Sequence variants of a minibinder against an Mss4-like protein

The target is an Mss4-like protein from Debaryomycetaceae.

Target sequence: MTIASIDNIDLSSQFIDNHKSIVLRCPFQNCRTRIIPYSNKLQFVEIKNAPNCVEISRYSSESDSTPATPQLPANSKEFYQVNDVWDFDNIGVSRPSKELLQREPIVAANDEHIEIERLLICSECEKGPLGFAGILKGAEKEHTNLQYFLGRDSVLYDY

Starting binder sequence: GIVKEDEFSYVKKYDLDGDPDNVVRLIVFVKYSYMEEDGEVDVDIDEIVIYFKDMKTGEDVFITDELFERYGISYDDVIADTYEKIRRRLQ

The predicted pose of the binder on its target:
Amino acid sequence: MTIASIDNIDLSSQFIDNHKSIVLRCPFQNCRTRIIPYSNKLQFVEIKNAPNCVEISRYSSESDSTPATPQLPANSKEFYQVNDVWDFDNIGVSRPSKELLQREPIVAANDEHIEIERLLICSECEKGPLGFAGILKGAEKEHTNLQYFLGRDSVLYDY
Amino acid sequence: GIVKEDEFSYVKKYDLDGDPDNVVRLIVFVKYSYMEEDGEVDVDIDEIVIYFKDMKTGEDVFITDELFERYGISYDDVIADTYEKIRRRLQ
């Protein structure tokens, strides 16, 4: 079992060619809880005006006893869109934020405009943000209409 | 001290009876209040709503006492987990 940041894994090779079961985990050293299994359900998207999320440019071995310092703001642009909250093993979702609701909508897959309202955090250690959630512009503001965006560099890859 | 209020929701996978092949996912919506006094924090869960996904219909279903017993999920464990999450948020 190997745990790596996105810069230190060839995700396509491990998932497709080597048939690895890959789990995305909380990046914080004293946590590492499972967030979501990697699968074809995780749609890669680029988001230009995303809220700041933690990025882990390098996670060293356990010989580095100090926690890696997540970097904010990292201008995160790469996310996994998760359309079904039930795909998560563990995730926390914040209350709606007035600051987030005042942002311009982001443009997601298929040129869909998403109004961001909530942040994603690790539900075990309560640290983050690991991503954000929002609702398609014009849709009813109900929690069942939330779409979730998990930072590609906000998690570690356990394979 | 002053009573403050907050809320959040979370998804958690529970391994039933510690069996990794017997799992359920719950979504939990929590409203809580807290008060900090003399370096101590008192926490009360004011409202908790727990759903699971019915695999036959695909719909979110309120968890009742009967469903907790049917699926072998400990309500007390969910409550204890929720208190632990709140305490971590307040640290």

All structures and changes in binding described here are computed predictions, not laboratory measurements.

The first mutant, K53R, leaves predicted affinity about where it is in the starting binder. K53, on the binder's third strand, lies against target W86. Arginine keeps that contact and adds a salt bridge to target D84, but the new ion pair brings no evident benefit, perhaps because it competes with solvation by water. The starting sequence remains the template, meaning the best design so far, from which each mutant is made.

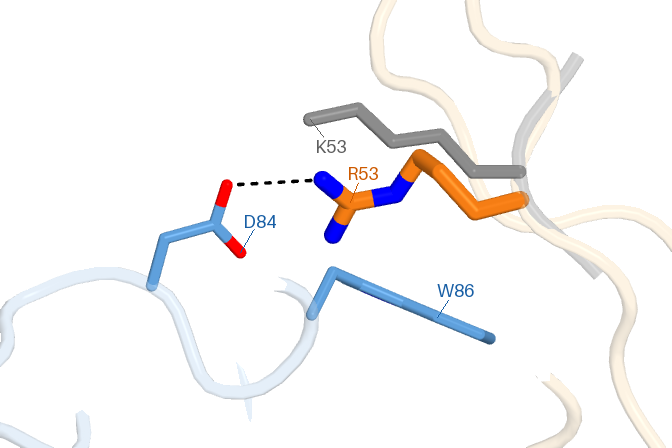
K53R beside target D84 and W86, with the old side chain in gray, the new one in orange and target residues in blue. The close-ups each come from a single predicted structure, whose polar contacts are dashed; the discussion ignores those that don't recur across predictions.

With F52N, predicted binding is essentially unchanged. This third-strand position only grazes target W86, whether it holds phenylalanine or asparagine. Exchanging a large aromatic ring for a small amide therefore alters little at the modelled interface, and the mutation is not kept.

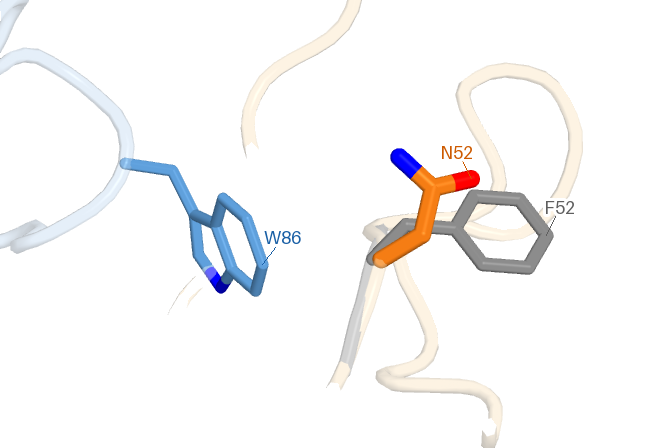
F52N in the binder, shown with target W86.

The double mutant V11N and K53M is a far poorer predicted binder. In the template, V11 on the first strand rests against target F88 and I91 and shares a backbone hydrogen bond with I91, while K53 touches target W86. The mutant cannot be placed reliably on the target, so its contacts are unknown. A polar amide plausibly suits the hydrophobic surroundings of position 11 badly, although its effect cannot be separated from that of the methionine.

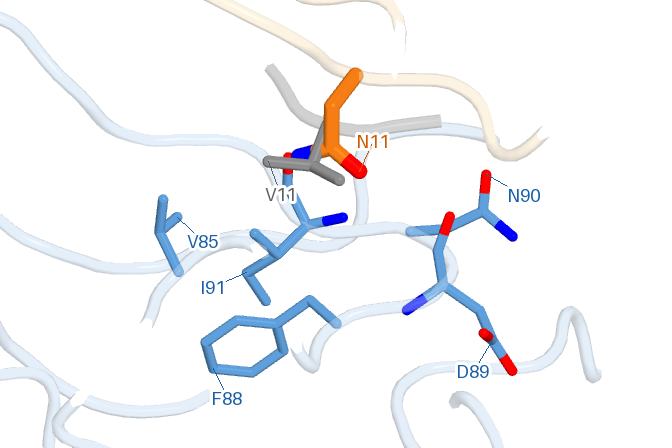
V11N, with the mutant overlaid on the template's pose, near target V85, F88, D89, N90 and I91.

V11S, made alone, sharply decreases predicted affinity. Serine preserves the backbone hydrogen bond to target I91 but gives up valine's packing against F88 and I91. Elsewhere, binder K13 gains a salt bridge to target D89, and binder R25 loses its hydrogen bond to the backbone of target F88. Strand pairing alone appears insufficient here: the position seems also to need a nonpolar side chain that covers the neighbouring hydrophobic surface.

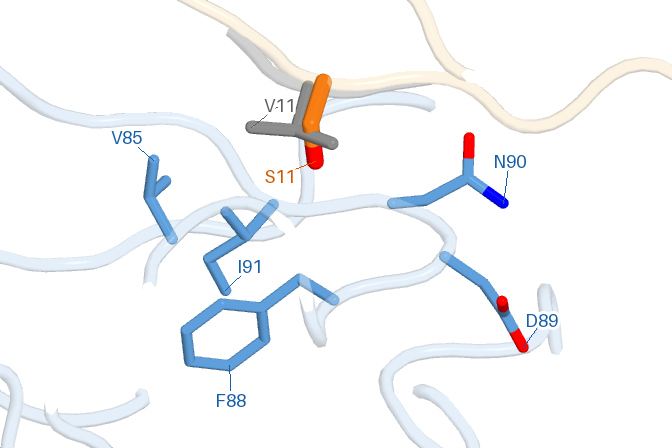
V11S among target V85, F88, D89, N90 and I91.

The mutation E7D is expected to hurt binding severely. E7, on the first strand, lies along target R95, whereas aspartate, shorter by a methylene group, leaves R95 and forms a salt bridge with target R118. On the binder's second helix, R89 also loses both its packing and its salt bridge with target E126. Since the charge is conserved, the result suggests that the reach of glutamate matters, and that a new ion pair need not make up for those lost contacts.

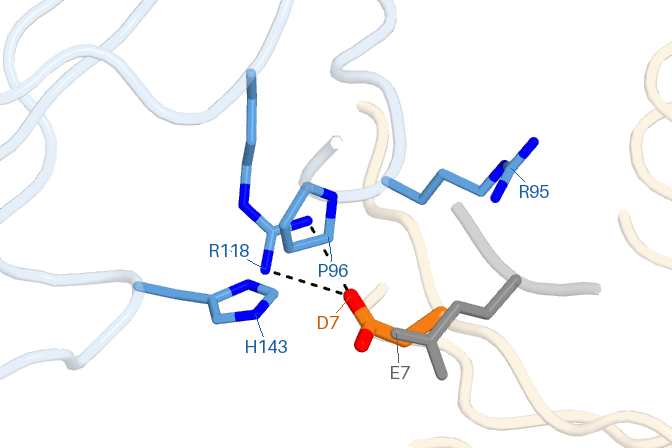
E7D with target R95, P96, R118 and H143.

Combining E7D with V11I gives a mutant that comes out far behind the template in the prediction. D7 again trades target R95 for R118, and binder R89 again ceases to pack against target E126. I11 retains the backbone bond and packing with target I91, touches V85 and W86 in place of F88, and adds a backbone hydrogen bond to S123. Binder K13 gains a backbone hydrogen bond to target N90. These additions do not rescue E7D, and the effect of isoleucine alone remains unknown.

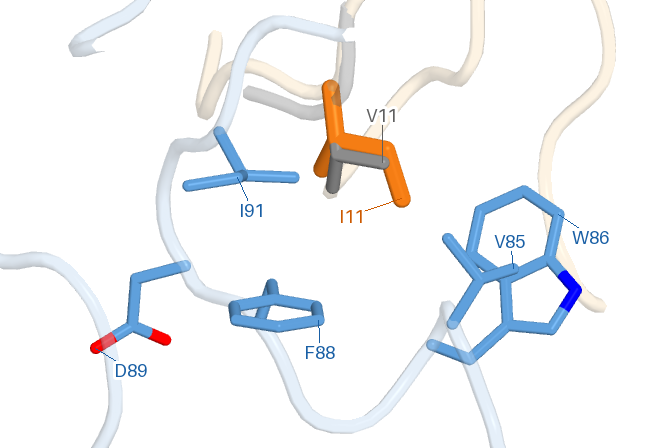
V11I among target V85, W86, F88, D89 and I91.

Predicted affinity is much lower when K13D and D60L are introduced together. In the template, K13 on the first strand pairs its backbone with target D89 and packs against it, close to the like charge of target R34. D60, on the fourth strand, contacts target W86. The prediction gives no dependable arrangement for the mutant complex. Aspartate at position 13 might complement R34 but repel D89, a possible source of the loss that this pair alone cannot establish.

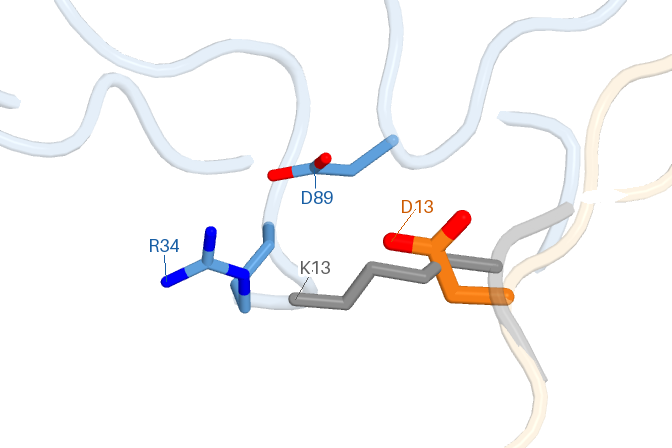
K13D with target R34 and D89.

The I27L mutant is a better predicted binder and becomes the template. Isoleucine on the second strand contacts target V85 and W86, while leucine contacts only W86, so the gain is not explained by additional partners. The two residues are isomers, and moving the branch one carbon away from the backbone may let the side chain fit more comfortably against the indole ring.

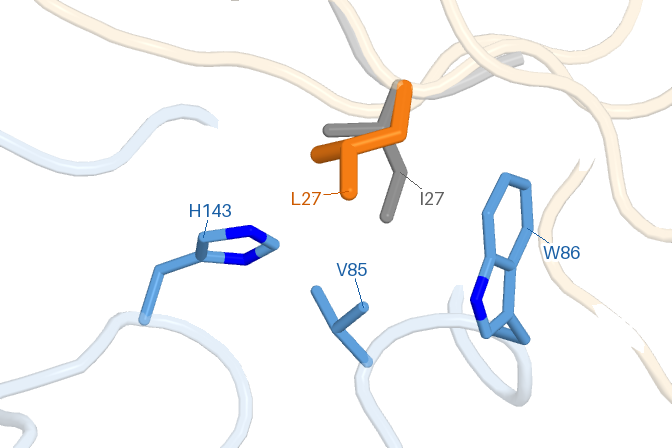
I27L near target V85, W86 and H143.

On this template, R88M makes no appreciable difference to predicted affinity. In the starting complex, R88 on the second helix forms a salt bridge with target E124, donates a hydrogen bond to its backbone and leans on E126. Methionine instead packs against target C125 and E126, and binder K85 also comes to rest on E126. The added packing may roughly offset the lost polar interactions. The template keeps its arginine.

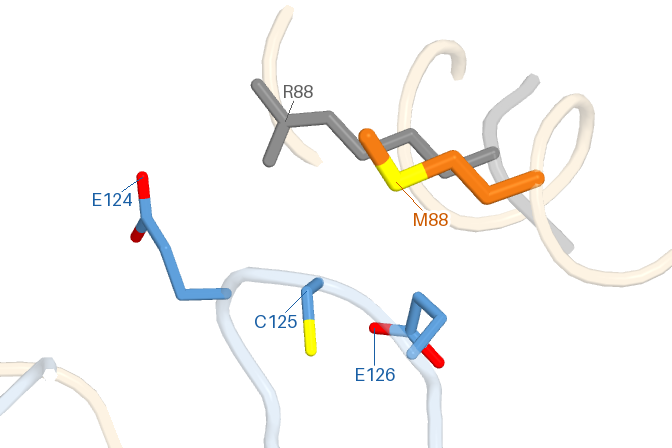
R88M beside target E124, C125 and E126.

D60L alone comes out level with the template in the prediction and is not adopted. Here D60 both touches target W86 and forms a hydrogen bond with it; leucine keeps only the packing, so the bond appears dispensable. This tolerance also points to K13D as the likelier cause of the earlier double mutant's loss, although the template has since changed at position 27.

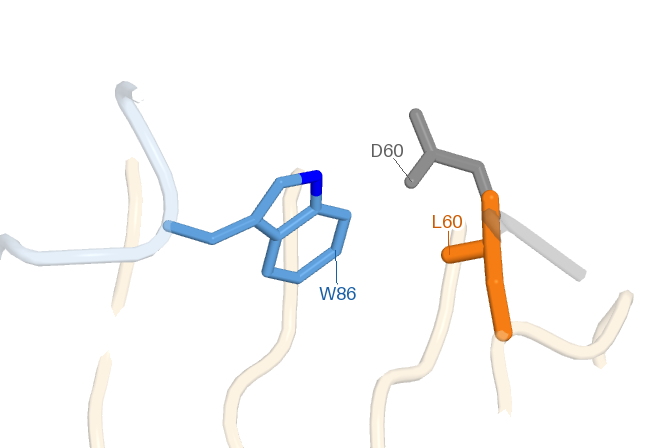
D60L next to target W86.

Predicted affinity decreases with K12Y. K12, on the first strand, forms a salt bridge with target E124 in the starting complex, but in the current template it only brushes D89, N90 and E124. Tyrosine makes no persistent contact with the target. Such marginal contacts explain little, though a positive charge may be useful near these acidic residues even without a fixed ion pair.

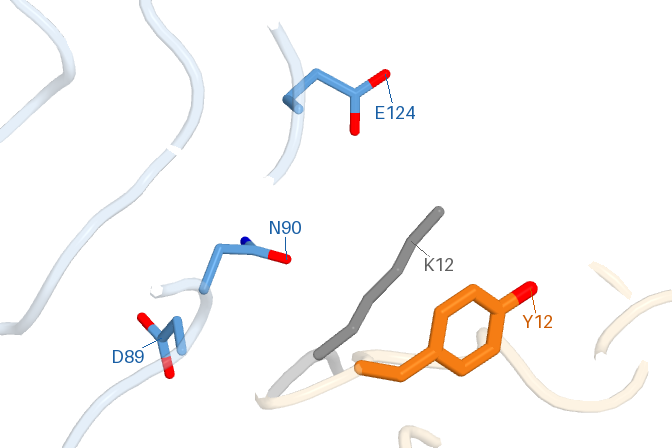
K12Y with target D89, N90 and E124.

The mutation L27V produces a much poorer predicted binder. Valine still contacts target W86, and binder Y51 gains a hydrogen bond to target H143, so the pattern of contacts does not account for the loss. Leucine, isoleucine and valine now rank in that order at this position. Valine is both shorter than leucine and branched next to the backbone like isoleucine, which suggests that volume and shape each influence the fit against W86.

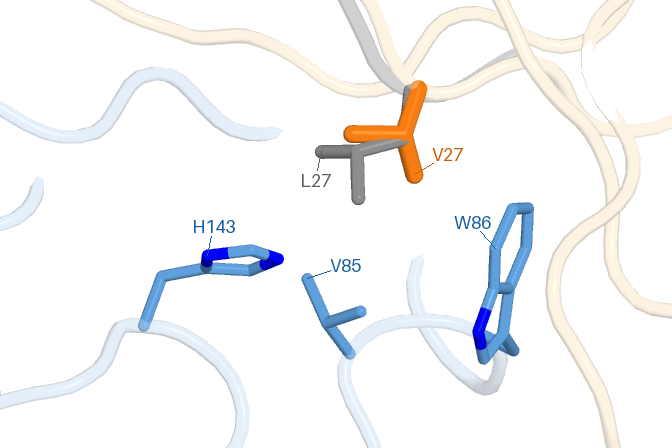
L27V near target V85, W86 and H143.

F29H is expected to hurt binding. Both phenylalanine and histidine at this second-strand position lie against target H143, so the contact survives while its chemistry changes. Imidazole is smaller and more polar than a phenyl ring, and it may offer less favorable packing or cost more to remove from water. F29 stays in the template.

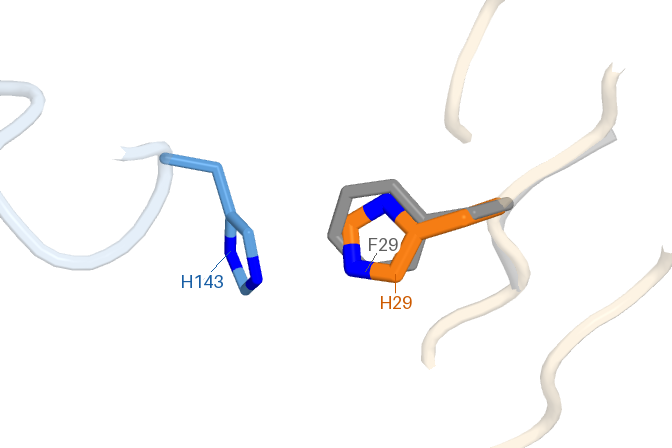
F29H next to target H143.

With K13R, predicted affinity increases, and the mutation is carried forward alongside I27L. Arginine preserves the backbone pairing and packing with target D89 and adds a salt bridge to it. It also lies against target R34 despite their shared charge. Meanwhile, binder K85 gains contact with target E126, and binder R25 loses its hydrogen bond to the backbone of target W86. The longer side chain and its guanidinium group probably engage D89 more effectively, a reading consistent with the poor result of the mutant containing K13D.

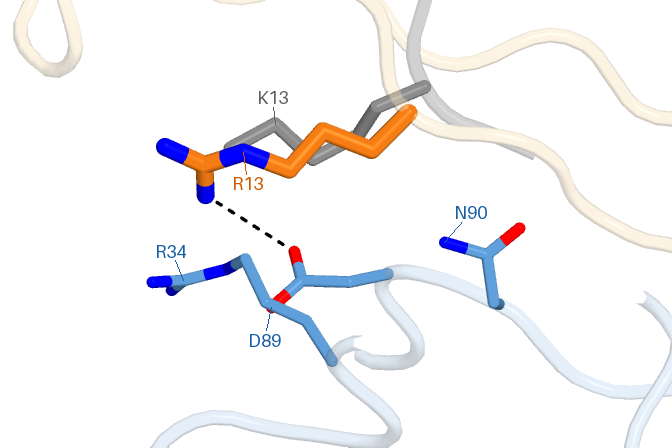
K13R with target R34, D89 and N90.

R25K comes out ahead in the prediction and joins the template. R25, on the second strand, packs against target W86, forms a salt bridge with D89 and donates a hydrogen bond to the backbone of F88. Lysine retains these interactions and also bonds to the backbones of W86 and D87, while binder R13 no longer packs against target R34. The compact ammonium group seems to fit this cluster of carbonyl oxygens better than a broad, planar guanidinium does.

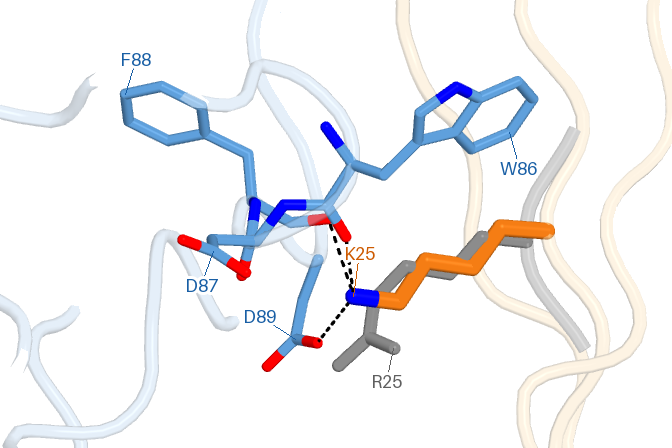
R25K among target W86, D87, F88 and D89.

The pair Y51L and D60E has little net effect on predicted binding. Leucine on the third strand maintains tyrosine's contact with target W86. Glutamate packs against W86 and forms a hydrogen bond with it, where D60 in this template scarcely reaches it, and binder M55 also comes into contact. Surrounding the tryptophan more fully may offer no further advantage, or the two mutations may offset each other. Neither is retained.

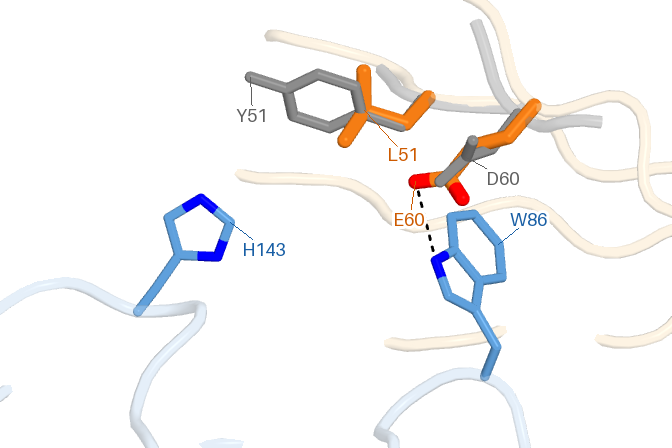
Y51L and D60E with target W86 and H143.

When D60E is paired with R88M, predicted affinity again holds steady, and the template is unchanged. E60 makes the same hydrogen bond and packing contact with target W86. M88 gives up arginine's hydrogen bond to the backbone of target E124, keeps the contact with E126 and adds one with C125. The result agrees with the tolerance that each position shows when mutated singly.

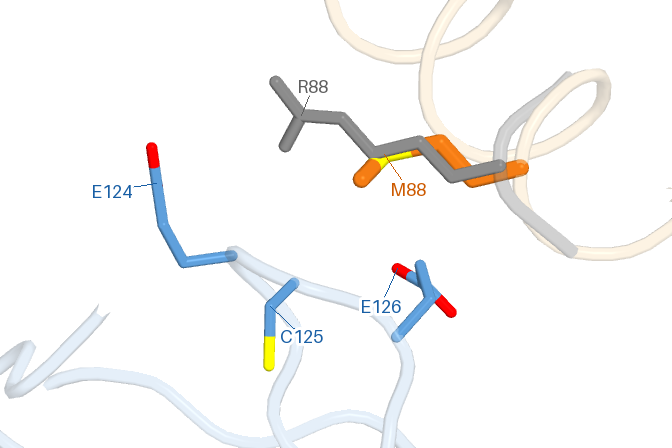
R88M in the mutant that also carries D60E, with target E124, C125 and E126.

Together, V61G and R88M are expected to help binding, and both enter the template. Position 61, on the fourth strand, has no lasting contact with the target as either valine or glycine. M88 once more exchanges the backbone bond to target E124 for packing against C125 while staying on E126, and binder K25 gains packing against target F88. The contacts do not clearly explain the improvement. Because R88M is neutral in its earlier settings, glycine may allow a small adjustment of the sheet, but V61G is not tested alone and the gain must be assigned to the pair.

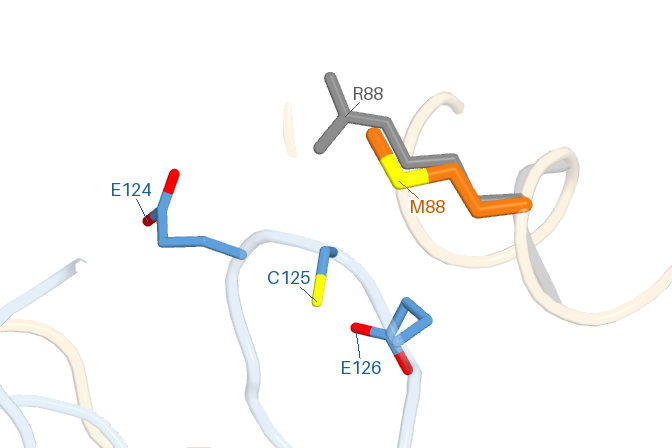
R88M in the mutant that also carries V61G, with target E124, C125 and E126.

The best design of the series carries K13R, R25K, I27L, V61G and R88M. Its predicted affinity is far higher than that of the starting binder, and its interface is modelled with confidence.

Final binder sequence: GIVKEDEFSYVKRYDLDGDPDNVVKLLVFVKYSYMEEDGEVDVDIDEIVIYFKDMKTGEDGFITDELFERYGISYDDVIADTYEKIRMRLQ

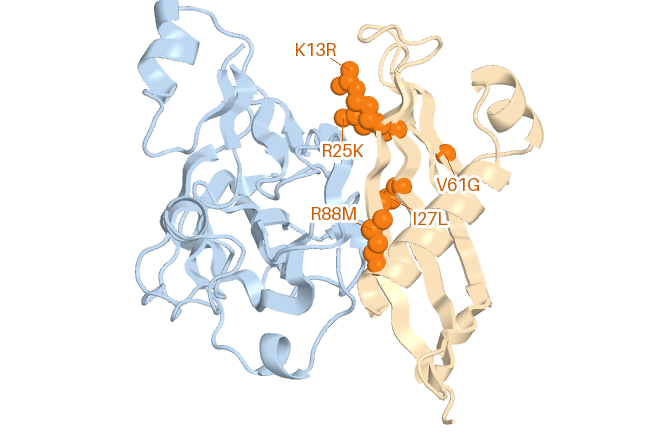
The final complex, with the target in pale blue, the binder in pale orange and side chains that differ from the start as orange spheres.

Against this target, the predictions favor a binder whose first strand pairs, through the backbones of positions 9, 11 and 13, with target V93, I91 and D89. Along that strand they favor glutamate at position 7 against target R95, which also forms a salt bridge with binder D6, a nonpolar residue such as valine at 11, lysine over tyrosine at 12, and arginine at 13 to reach D89. On the second strand, the preferred residues are lysine at 25 for target D89 and the backbone from W86 to F88, leucine at 27 against W86, and phenylalanine at 29 against H143. The binder's second helix covers target S123, C125 and E126 through K85, M88 and R89, with methionine favored only in combination with glycine at 61.

Binder positions 51, 52, 53 and 60 tolerate some substitution, and the extra contacts made there bring no predicted gain. The changes that the predictions disfavor are a shorter side chain at 7 or 27, a polar one at 11 or 29, and probably a negative charge at 13. Even exchanges between chemically similar residues can shift predicted affinity in either direction, so length and branching deserve as much attention at this interface as charge and hydrophobicity.